Side-chain recognition at the surface of a PadR domain

The target was the N-terminal domain of a PadR transcription regulator from Bacillota. Its site combined a largely nonpolar helical surface with charged strands and a loop. The starting design was a helical minibinder of 92 residues. All structures and outcomes here were computed, not measured.

Target sequence: MSRANSLQTEQLTDSAYYILLALIVPRHGYAIMKYIEELTDGEVKIGPATLYTLIKKMQKTGYILLNEDDDDRRKTYQLTAKGEWVITAEIERRLRMARHGNAALHQSKEEASHEKE

Starting binder: MALSEEQRELLRRFIARVAKFRPPDPEERRRAFRELAEAFREEAAKLDGGDTEDFRDFFGNMLLDAVEYKLRGDGPEAERVLEFLREAAEED

Computed backbone of the complex, before any changes:
């Protein structure tokens, strides 16, 4: 029995992917960048203009929301239910892509070995 | 092109203000935080534009991140936040 109706999700750019990953746990603005740099050991750096633009887009599309506290506290971004679905689906898609790549590399090595014989 | 010139000018002013911020005594900390947040909100409200709330929220929160690091005694991390914000204020 197949799964009931899957939601179609938009494929994410790498920057959008990492921003949504950072917001699986609610975070303040700069903490998003800090988390991504620590997670990726500095391989991923997102500039302020890109971060601002993507945050605005994700709020408008309903992937994230800004959690409002009282006036003397910082606000946090967090995923909506739609955002949680999107990032979960994208993680699974990227895992499938990695599996396909490993399989192709194994096949290539086996073919090269046979041709030397 | 993410920010208007008015937004960049406002951001530069508050970066300088946070760079000069000196942590007060612990009992004044909440008031100092609130005063900076309110000052930025009031100045941002004077700007014309369709994304004034997004600008206020995103950059206001980051300015307060830097203040929070200073209040916790983490000057180096506060400076990293300010340098990130300077990059935004200098781009066209």
């Amino acid at each position: 029995m197949s799964r009931a109706n899957s939601l179609q999700t938009e494929q994410l750019t790498d920057s959008a992917y990492y921003i949504l990953l950072a917001l699986i746990v609610p975070r303040h603005g700069y903490a998003i960048m800090k988390y991504i740099e620590e997670l990726t050991d500095g391989e991923v750096k997102i500039g302020p203009a890109t971060l601002y633009t993507l945050i605005k887009k994700m709020q408008k599309t309903g992937y994230i929301l800004l959690n409002e506290d009282d006036d003397d506290r910082r606000k946090t971004y967090q995923l909506t239910a739609k955002g949680e679905w999107v990032i979960t689906a994208e993680i699974e898609r990227r895992l499938r892509m990695a599996r396909h790549g490993n399989a192709a590399l194994h096949q290539s090595k086996e073919e090269a070995s046979h041709e030397k014989e | 092109m993410a920010l208007s010139e008015e937004q960049r000018e406002l951001l530069r002013r508050f970066i300088a203000r946070v760079a000069k911020f000196r942590p007060p005594d612990p009992e004044e900390r909440r008031r100092a935080f609130r005063e900076l947040a309110e000052a930025f909100r009031e100045e941002a409200a004077k700007l014309d534009g369709g994304d004034t709330e997004d600008f206020r929220d995103f950059f206001g929160n980051m300015l307060l991140d830097a203040v929070e690091y200073k209040l916790r005694g983490d000057g180096p991390e506060a400076e990293r936040v300010l340098e990130f914000l300077r990059e935004a204020a200098e781009e066209d």

The binder's third helix lay across target Y30, L51 and Y52 and reached R74 and K75, while its fourth helix covered target M33 and P48. Every substitution below was in the binder and was compared with the reference, the best design up to that point.

1. The first trial was F58I/F59I/E77H/A88S. Binder F58 had rested on target L51, Y52 and I55, and F59 on Y52; binder E77 had paired with target K34, and A88 had touched P48. The variant was predicted to perform far worse than the reference. No reliable complex emerged, so the cost of losing the rings could not be separated from the other changes.

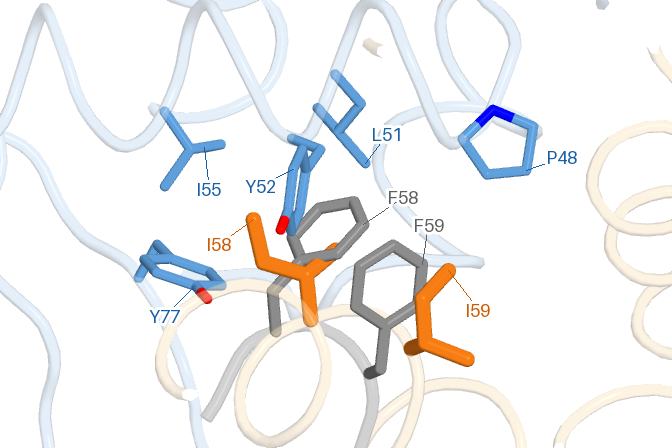
F58I/F59I beside target L51, Y52 and I55, with old side chains gray, new ones orange and target residues blue. Each close-up shows one of several predicted models, with close polar atoms joined by dashes; the text goes by what most predictions agree on, which may be fewer bonds.

2. R34H/F58V replaced an arginine that grazed target D72 and the ring against target L51, Y52 and I55. Predicted binding was weaker. The histidine found no lasting partner, and the valine kept target Y52 and I55 but lost L51, probably filling that nonpolar patch less completely.

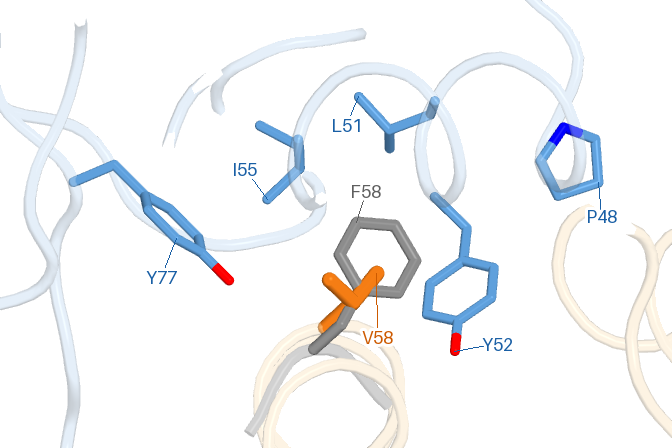
F58V with target L51, Y52 and I55.

3. In F33L/N61G/M62L/V81A, the original residues had contacted, respectively, target R74, the K75 backbone, G29 with Y30, and Y30. Once these substitutions were introduced, the modelled interaction strengthened. The glycine backbone hydrogen-bonded to target R74, binder L62 and A81 kept their predecessors' partners, and L33 had no steady contact. Binder E68 gained a salt bridge to target R74. Smaller side chains may have let the helices seat better, though no substitution was isolated. This became the reference.

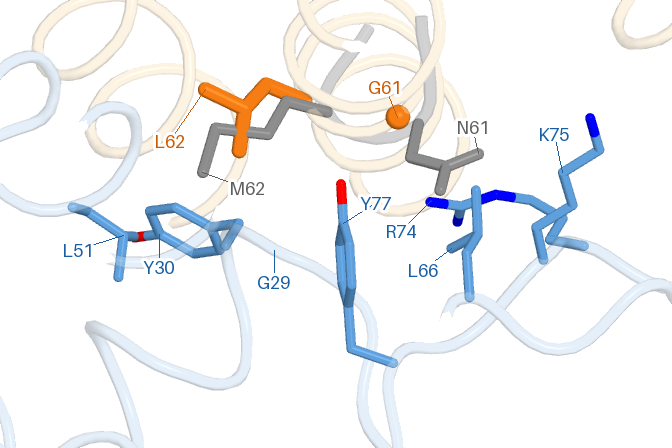
M62L/N61G near target G29, Y30, R74 and K75.

4. Y69F/A88G altered residues lying against target Y30 and P48, respectively. Predicted affinity showed no real departure from the reference, which was retained. The phenylalanine still met target Y30, while the glycine only brushed P48. Neither the hydroxyl nor the methyl group appeared essential here.

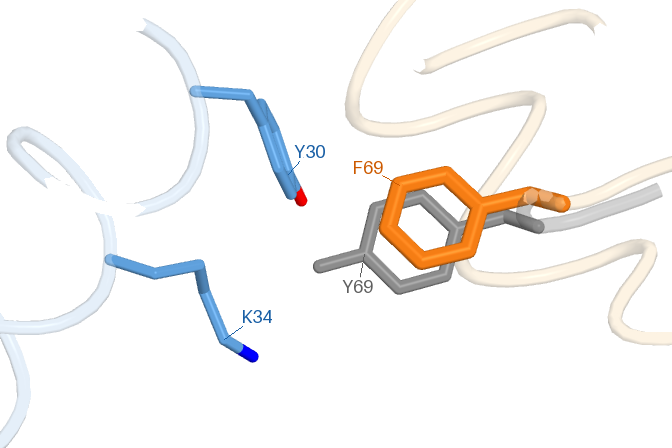
Y69F with target Y30 and K34.

5. E42R/E91A changed two glutamates without stable target contacts. The variant's computed performance was on par with the reference, and it was not carried forward. Neither replacement engaged the target, which probably explained the tolerance of altered charge.

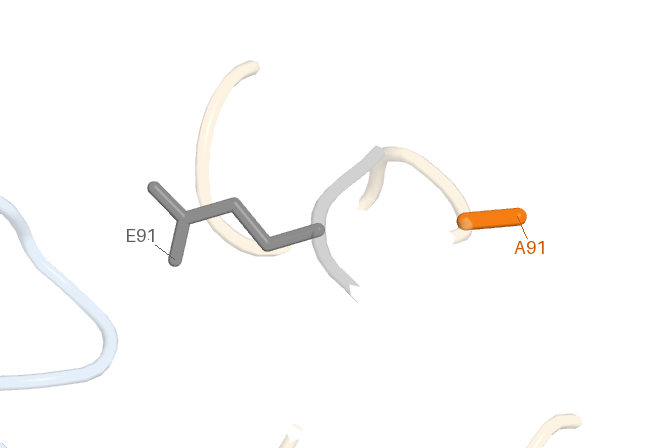
E91A, with the old binder laid onto the new pose and no target residue near enough to draw.

6. D51E/L62K involved an aspartate paired with target K56 and a leucine against target G29 and Y30. The variant was predicted to bind far less strongly. The pose shifted, the salt bridge disappeared, the lysine scarcely reached target Y30, and binder D65 lost its hydrogen bond to that residue's backbone. A charge may have been unwelcome where methionine and leucine had both fitted, although D51E could also have contributed.

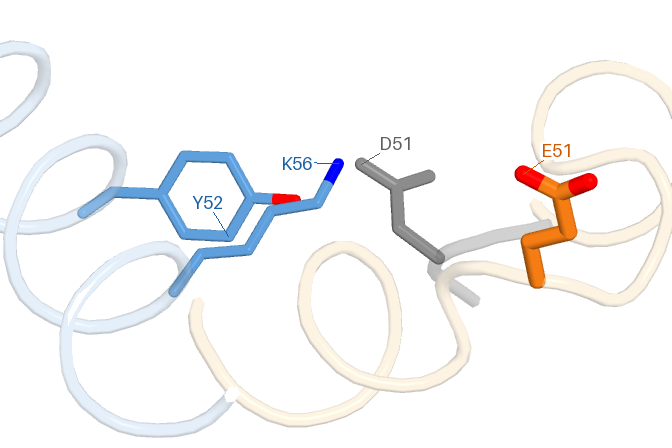
D51E near target Y52 and K56.

7. F55V/A88M replaced a residue whose backbone hydrogen-bonded to target Y52 and an alanine against target P48. The modelled interaction weakened greatly. The valine made only glancing contact with target Y52, while the methionine reached P48 and A49. Valine's modest helix propensity may have disturbed the backbone bond, or methionine may have crowded the interface.

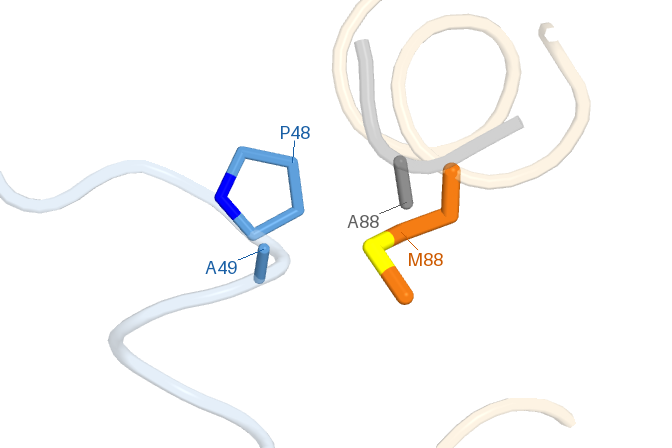
A88M with target P48 and A49.

8. In R30K/D54W/L64W/E87L, the arginine had lacked a steady partner, and the others had touched target K56, R74 and P48, respectively. Predicted affinity declined. The lysine paired with target D72, both tryptophans gained neighbors, and the leucine stayed on P48. However, binder L3 and F55 lost their contacts with target Y52, suggesting that gains at the edges came at the expense of central fit.

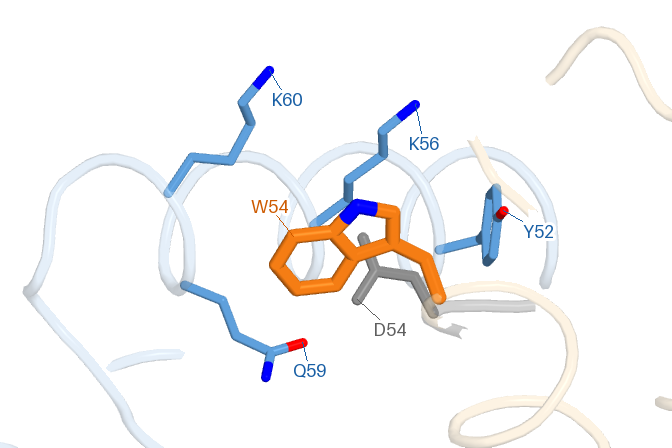
D54W beside target K56 and Q59.

9. F59W/E68D modified the ring on target Y52 and the acid paired with target R74. This variant was predicted to perform better than the reference. The tryptophan spanned target P48 and Y52, and the aspartate preserved the salt bridge. Binder R30, L33 and R34 also engaged the target loop at D71 and D72. The broader ring and shorter acid may each have improved the fit. Both were carried into the new reference.

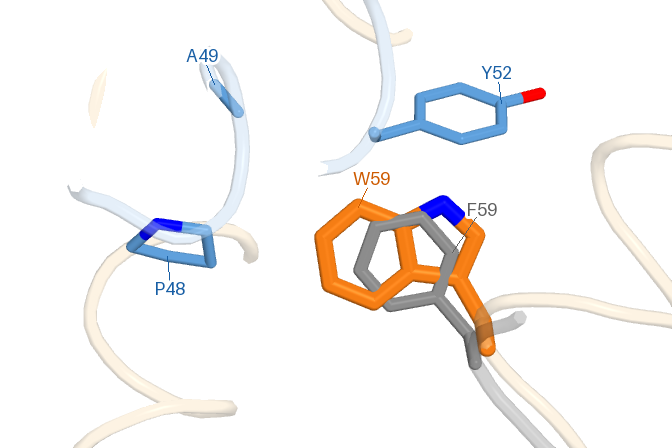
F59W with target P48, A49 and Y52.

10. R30S/R34M removed two arginines that touched target D71, the second also bonding to its backbone and contacting R73. Binding was computed to be weaker. The serine barely reached the loop, and the methionine kept only target R73. Long, positive side chains probably suited this acidic loop better.

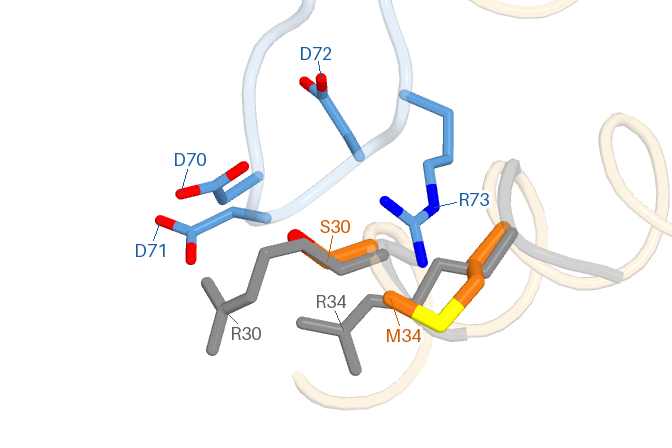
R30S/R34M beside target D70, D71, D72 and R73.

11. F58Y/F84Y added hydroxyls to the ring on target L51, Y52 and I55 and the ring on target Y30, M33, G47, P48 and L51. With both in place, the predicted interaction weakened sharply. Binder Y58 hydrogen-bonded to the backbone of target P48 and Y52 but left I55; binder Y84 bonded to target E37 but left G47 and L51. The new bonds apparently could not repay the disturbed nonpolar packing.

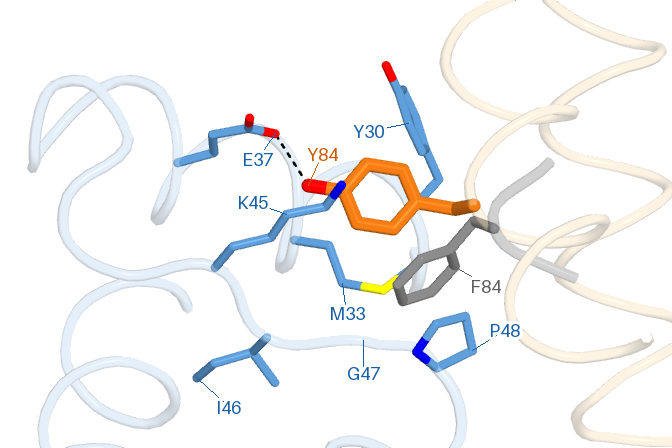
F84Y among target Y30, M33, E37, K45 and P48.

12. F58L/E77Y exchanged the ring on target L51, Y52 and I55 and a glutamate that bonded to target Y30 and paired with K34. Predicted affinity fell steeply. The complex could not be modelled with confidence; loss of either the aromatic face or the salt bridge might have been responsible.

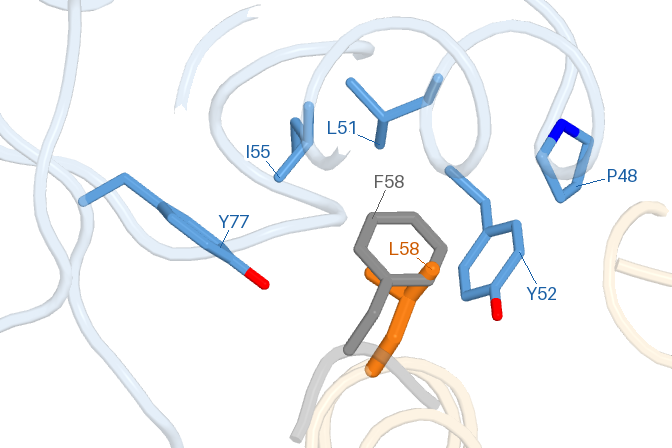
F58L near target L51, Y52 and I55.

13. In L3Y/F55H/F58H/D65N, the first three original residues had all contacted target Y52. Binder D65 had bonded to the backbone of target G29 and Y30 and paired with R74. Computed performance was far below the reference. No dependable pose was found, so damage from a more polar ring at binder position 58 or a neutral residue at 65 remained conjecture.

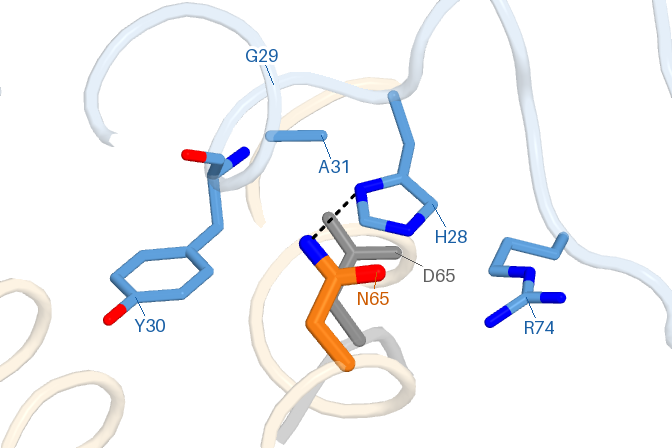
D65N with target H28, G29, Y30 and R74.

14. A81V/F84A restored the starting valine beside target Y30 and removed the ring reaching from target Y30 and M33 to P48 and L51. The variant was expected to bind less strongly. The valine still touched target Y30, but the alanine retained only P48, probably leaving a gap. Contacts with the acidic target loop were also lost.

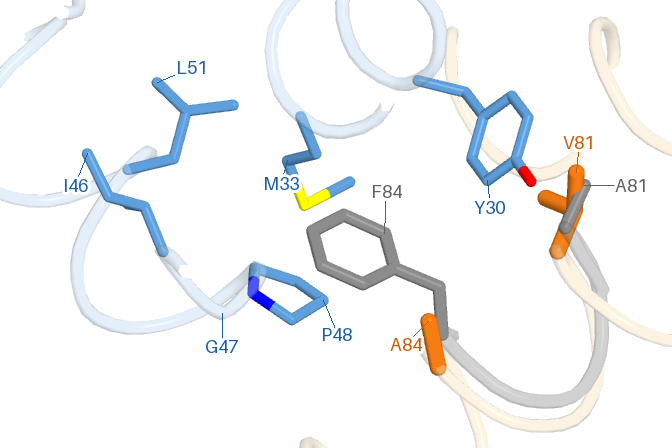
A81V/F84A near target Y30, M33, P48 and L51.

15. F58M/W59F/D65H/E87M changed both rings against target Y52, the aspartate linking target G29, Y30 and R74, and a glutamate on target P48. The predicted interaction became far weaker. No credible pose remained to show why. Phenylalanine had served at binder position 59 earlier, so that reversion alone seemed an unlikely explanation.

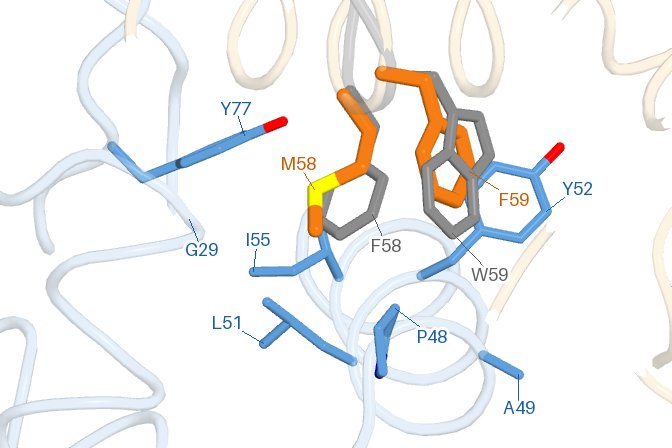
F58M/W59F near target P48, L51, Y52 and I55.

16. In R30Q/F55W/L62R/L64E, the old residues had met, respectively, target D71, Y52, G29 with Y30, and R73 with R74. Predicted affinity dropped markedly. The binder could not be placed reliably. The result echoed trial 6 in suggesting that binder position 62 disfavored positive charge, but neither trial tested this alone.

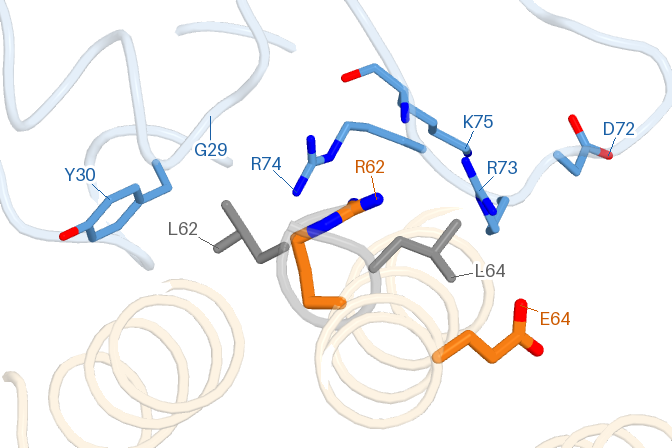
L62R/L64E near target G29, Y30, R73 and R74.

17. A32L/Y69F combined an alanine without steady target contact and the tyrosine on target Y30. The variant was predicted to perform far worse. The phenylalanine kept its partner and the leucine found none, but binder R30, L33 and R34 lost contacts with the acidic target loop. Since Y69F had been tolerated in trial 4, on an earlier reference, suspicion fell on A32L, whose bulk may have displaced the second helix.

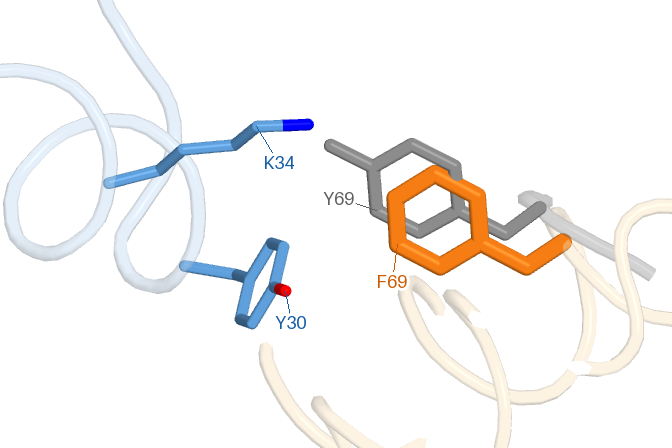
Y69F beside target Y30 and K34.

18. L64A/R72A/F84R/A88I replaced a leucine on target R73 and R74, an arginine near the like charge of R74, the ring spanning target Y30 to P48, and an alanine on P48. Modelled binding was far weaker. Both new alanines and the isoleucine lacked steady contacts. Binder R84 paired with target E37 but abandoned G47, P48 and L51. The new salt bridge and the relief of repulsion apparently did not offset the lost packing.

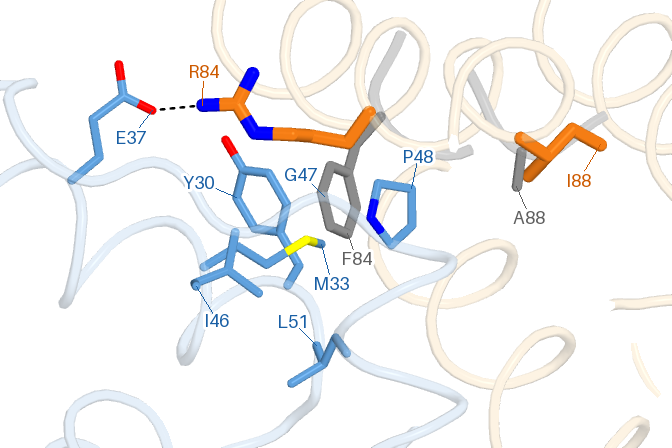
F84R/A88I near target Y30, M33, E37 and P48.

19. L33E/F84Q substituted the leucine against target D72 and R74 and the ring over target Y30, M33, G47, P48 and L51. The predicted interaction weakened. The glutamate paired with target R73, but contacts with D71 were lost, and the glutamine kept only P48. A flexible amide was probably a poor replacement for a broad nonpolar ring.

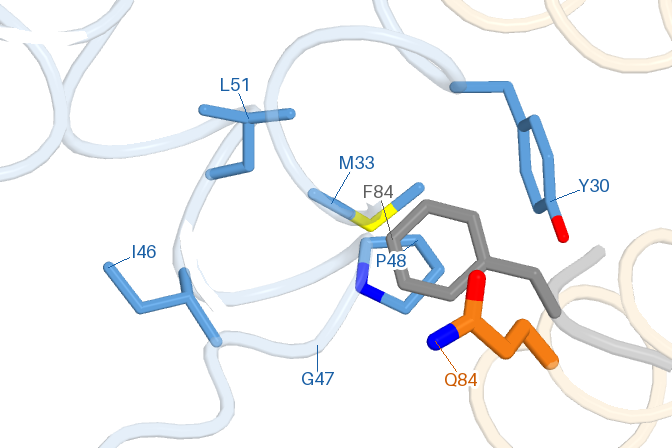
F84Q with target Y30, M33, P48 and L51.

The best design came from trial 9 and carried F33L/F59W/N61G/M62L/E68D/V81A. Its interface was modelled confidently, and it was predicted to bind far better than the start.

Final binder: MALSEEQRELLRRFIARVAKFRPPDPEERRRALRELAEAFREEAAKLDGGDTEDFRDFWGGLLLDAVDYKLRGDGPEAERALEFLREAAEED

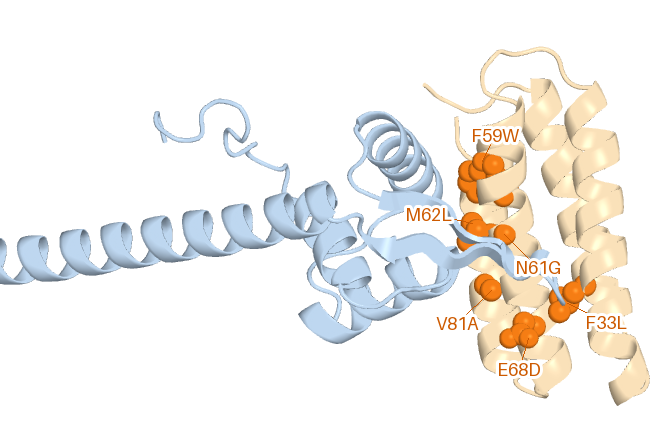
The final complex, with the target pale blue, the binder pale orange and side chains differing from the start as orange spheres.

The predictions favored a nonpolar center: phenylalanine at binder position 58 against target L51, Y52 and I55, another at 84 between target M33 and P48, tryptophan at 59 across target P48 and Y52, and leucine at 62 against target G29 and Y30. Every variant replacing F58 or F84 fared worse, although each carried other substitutions.

Around that center, they favored complementary charges: binder D65 and D68 at target R74, E77 at target K34, D51 at target K56, and arginines at binder positions 30 and 34 by the acidic target loop. The best design also kept the backbone bond from binder F55 to target Y52 and small residues at binder positions 32, 61 and 81. The predictions argued against positive charge at binder position 62, bulk at 32, and new polar or peripheral contacts gained at the expense of central packing.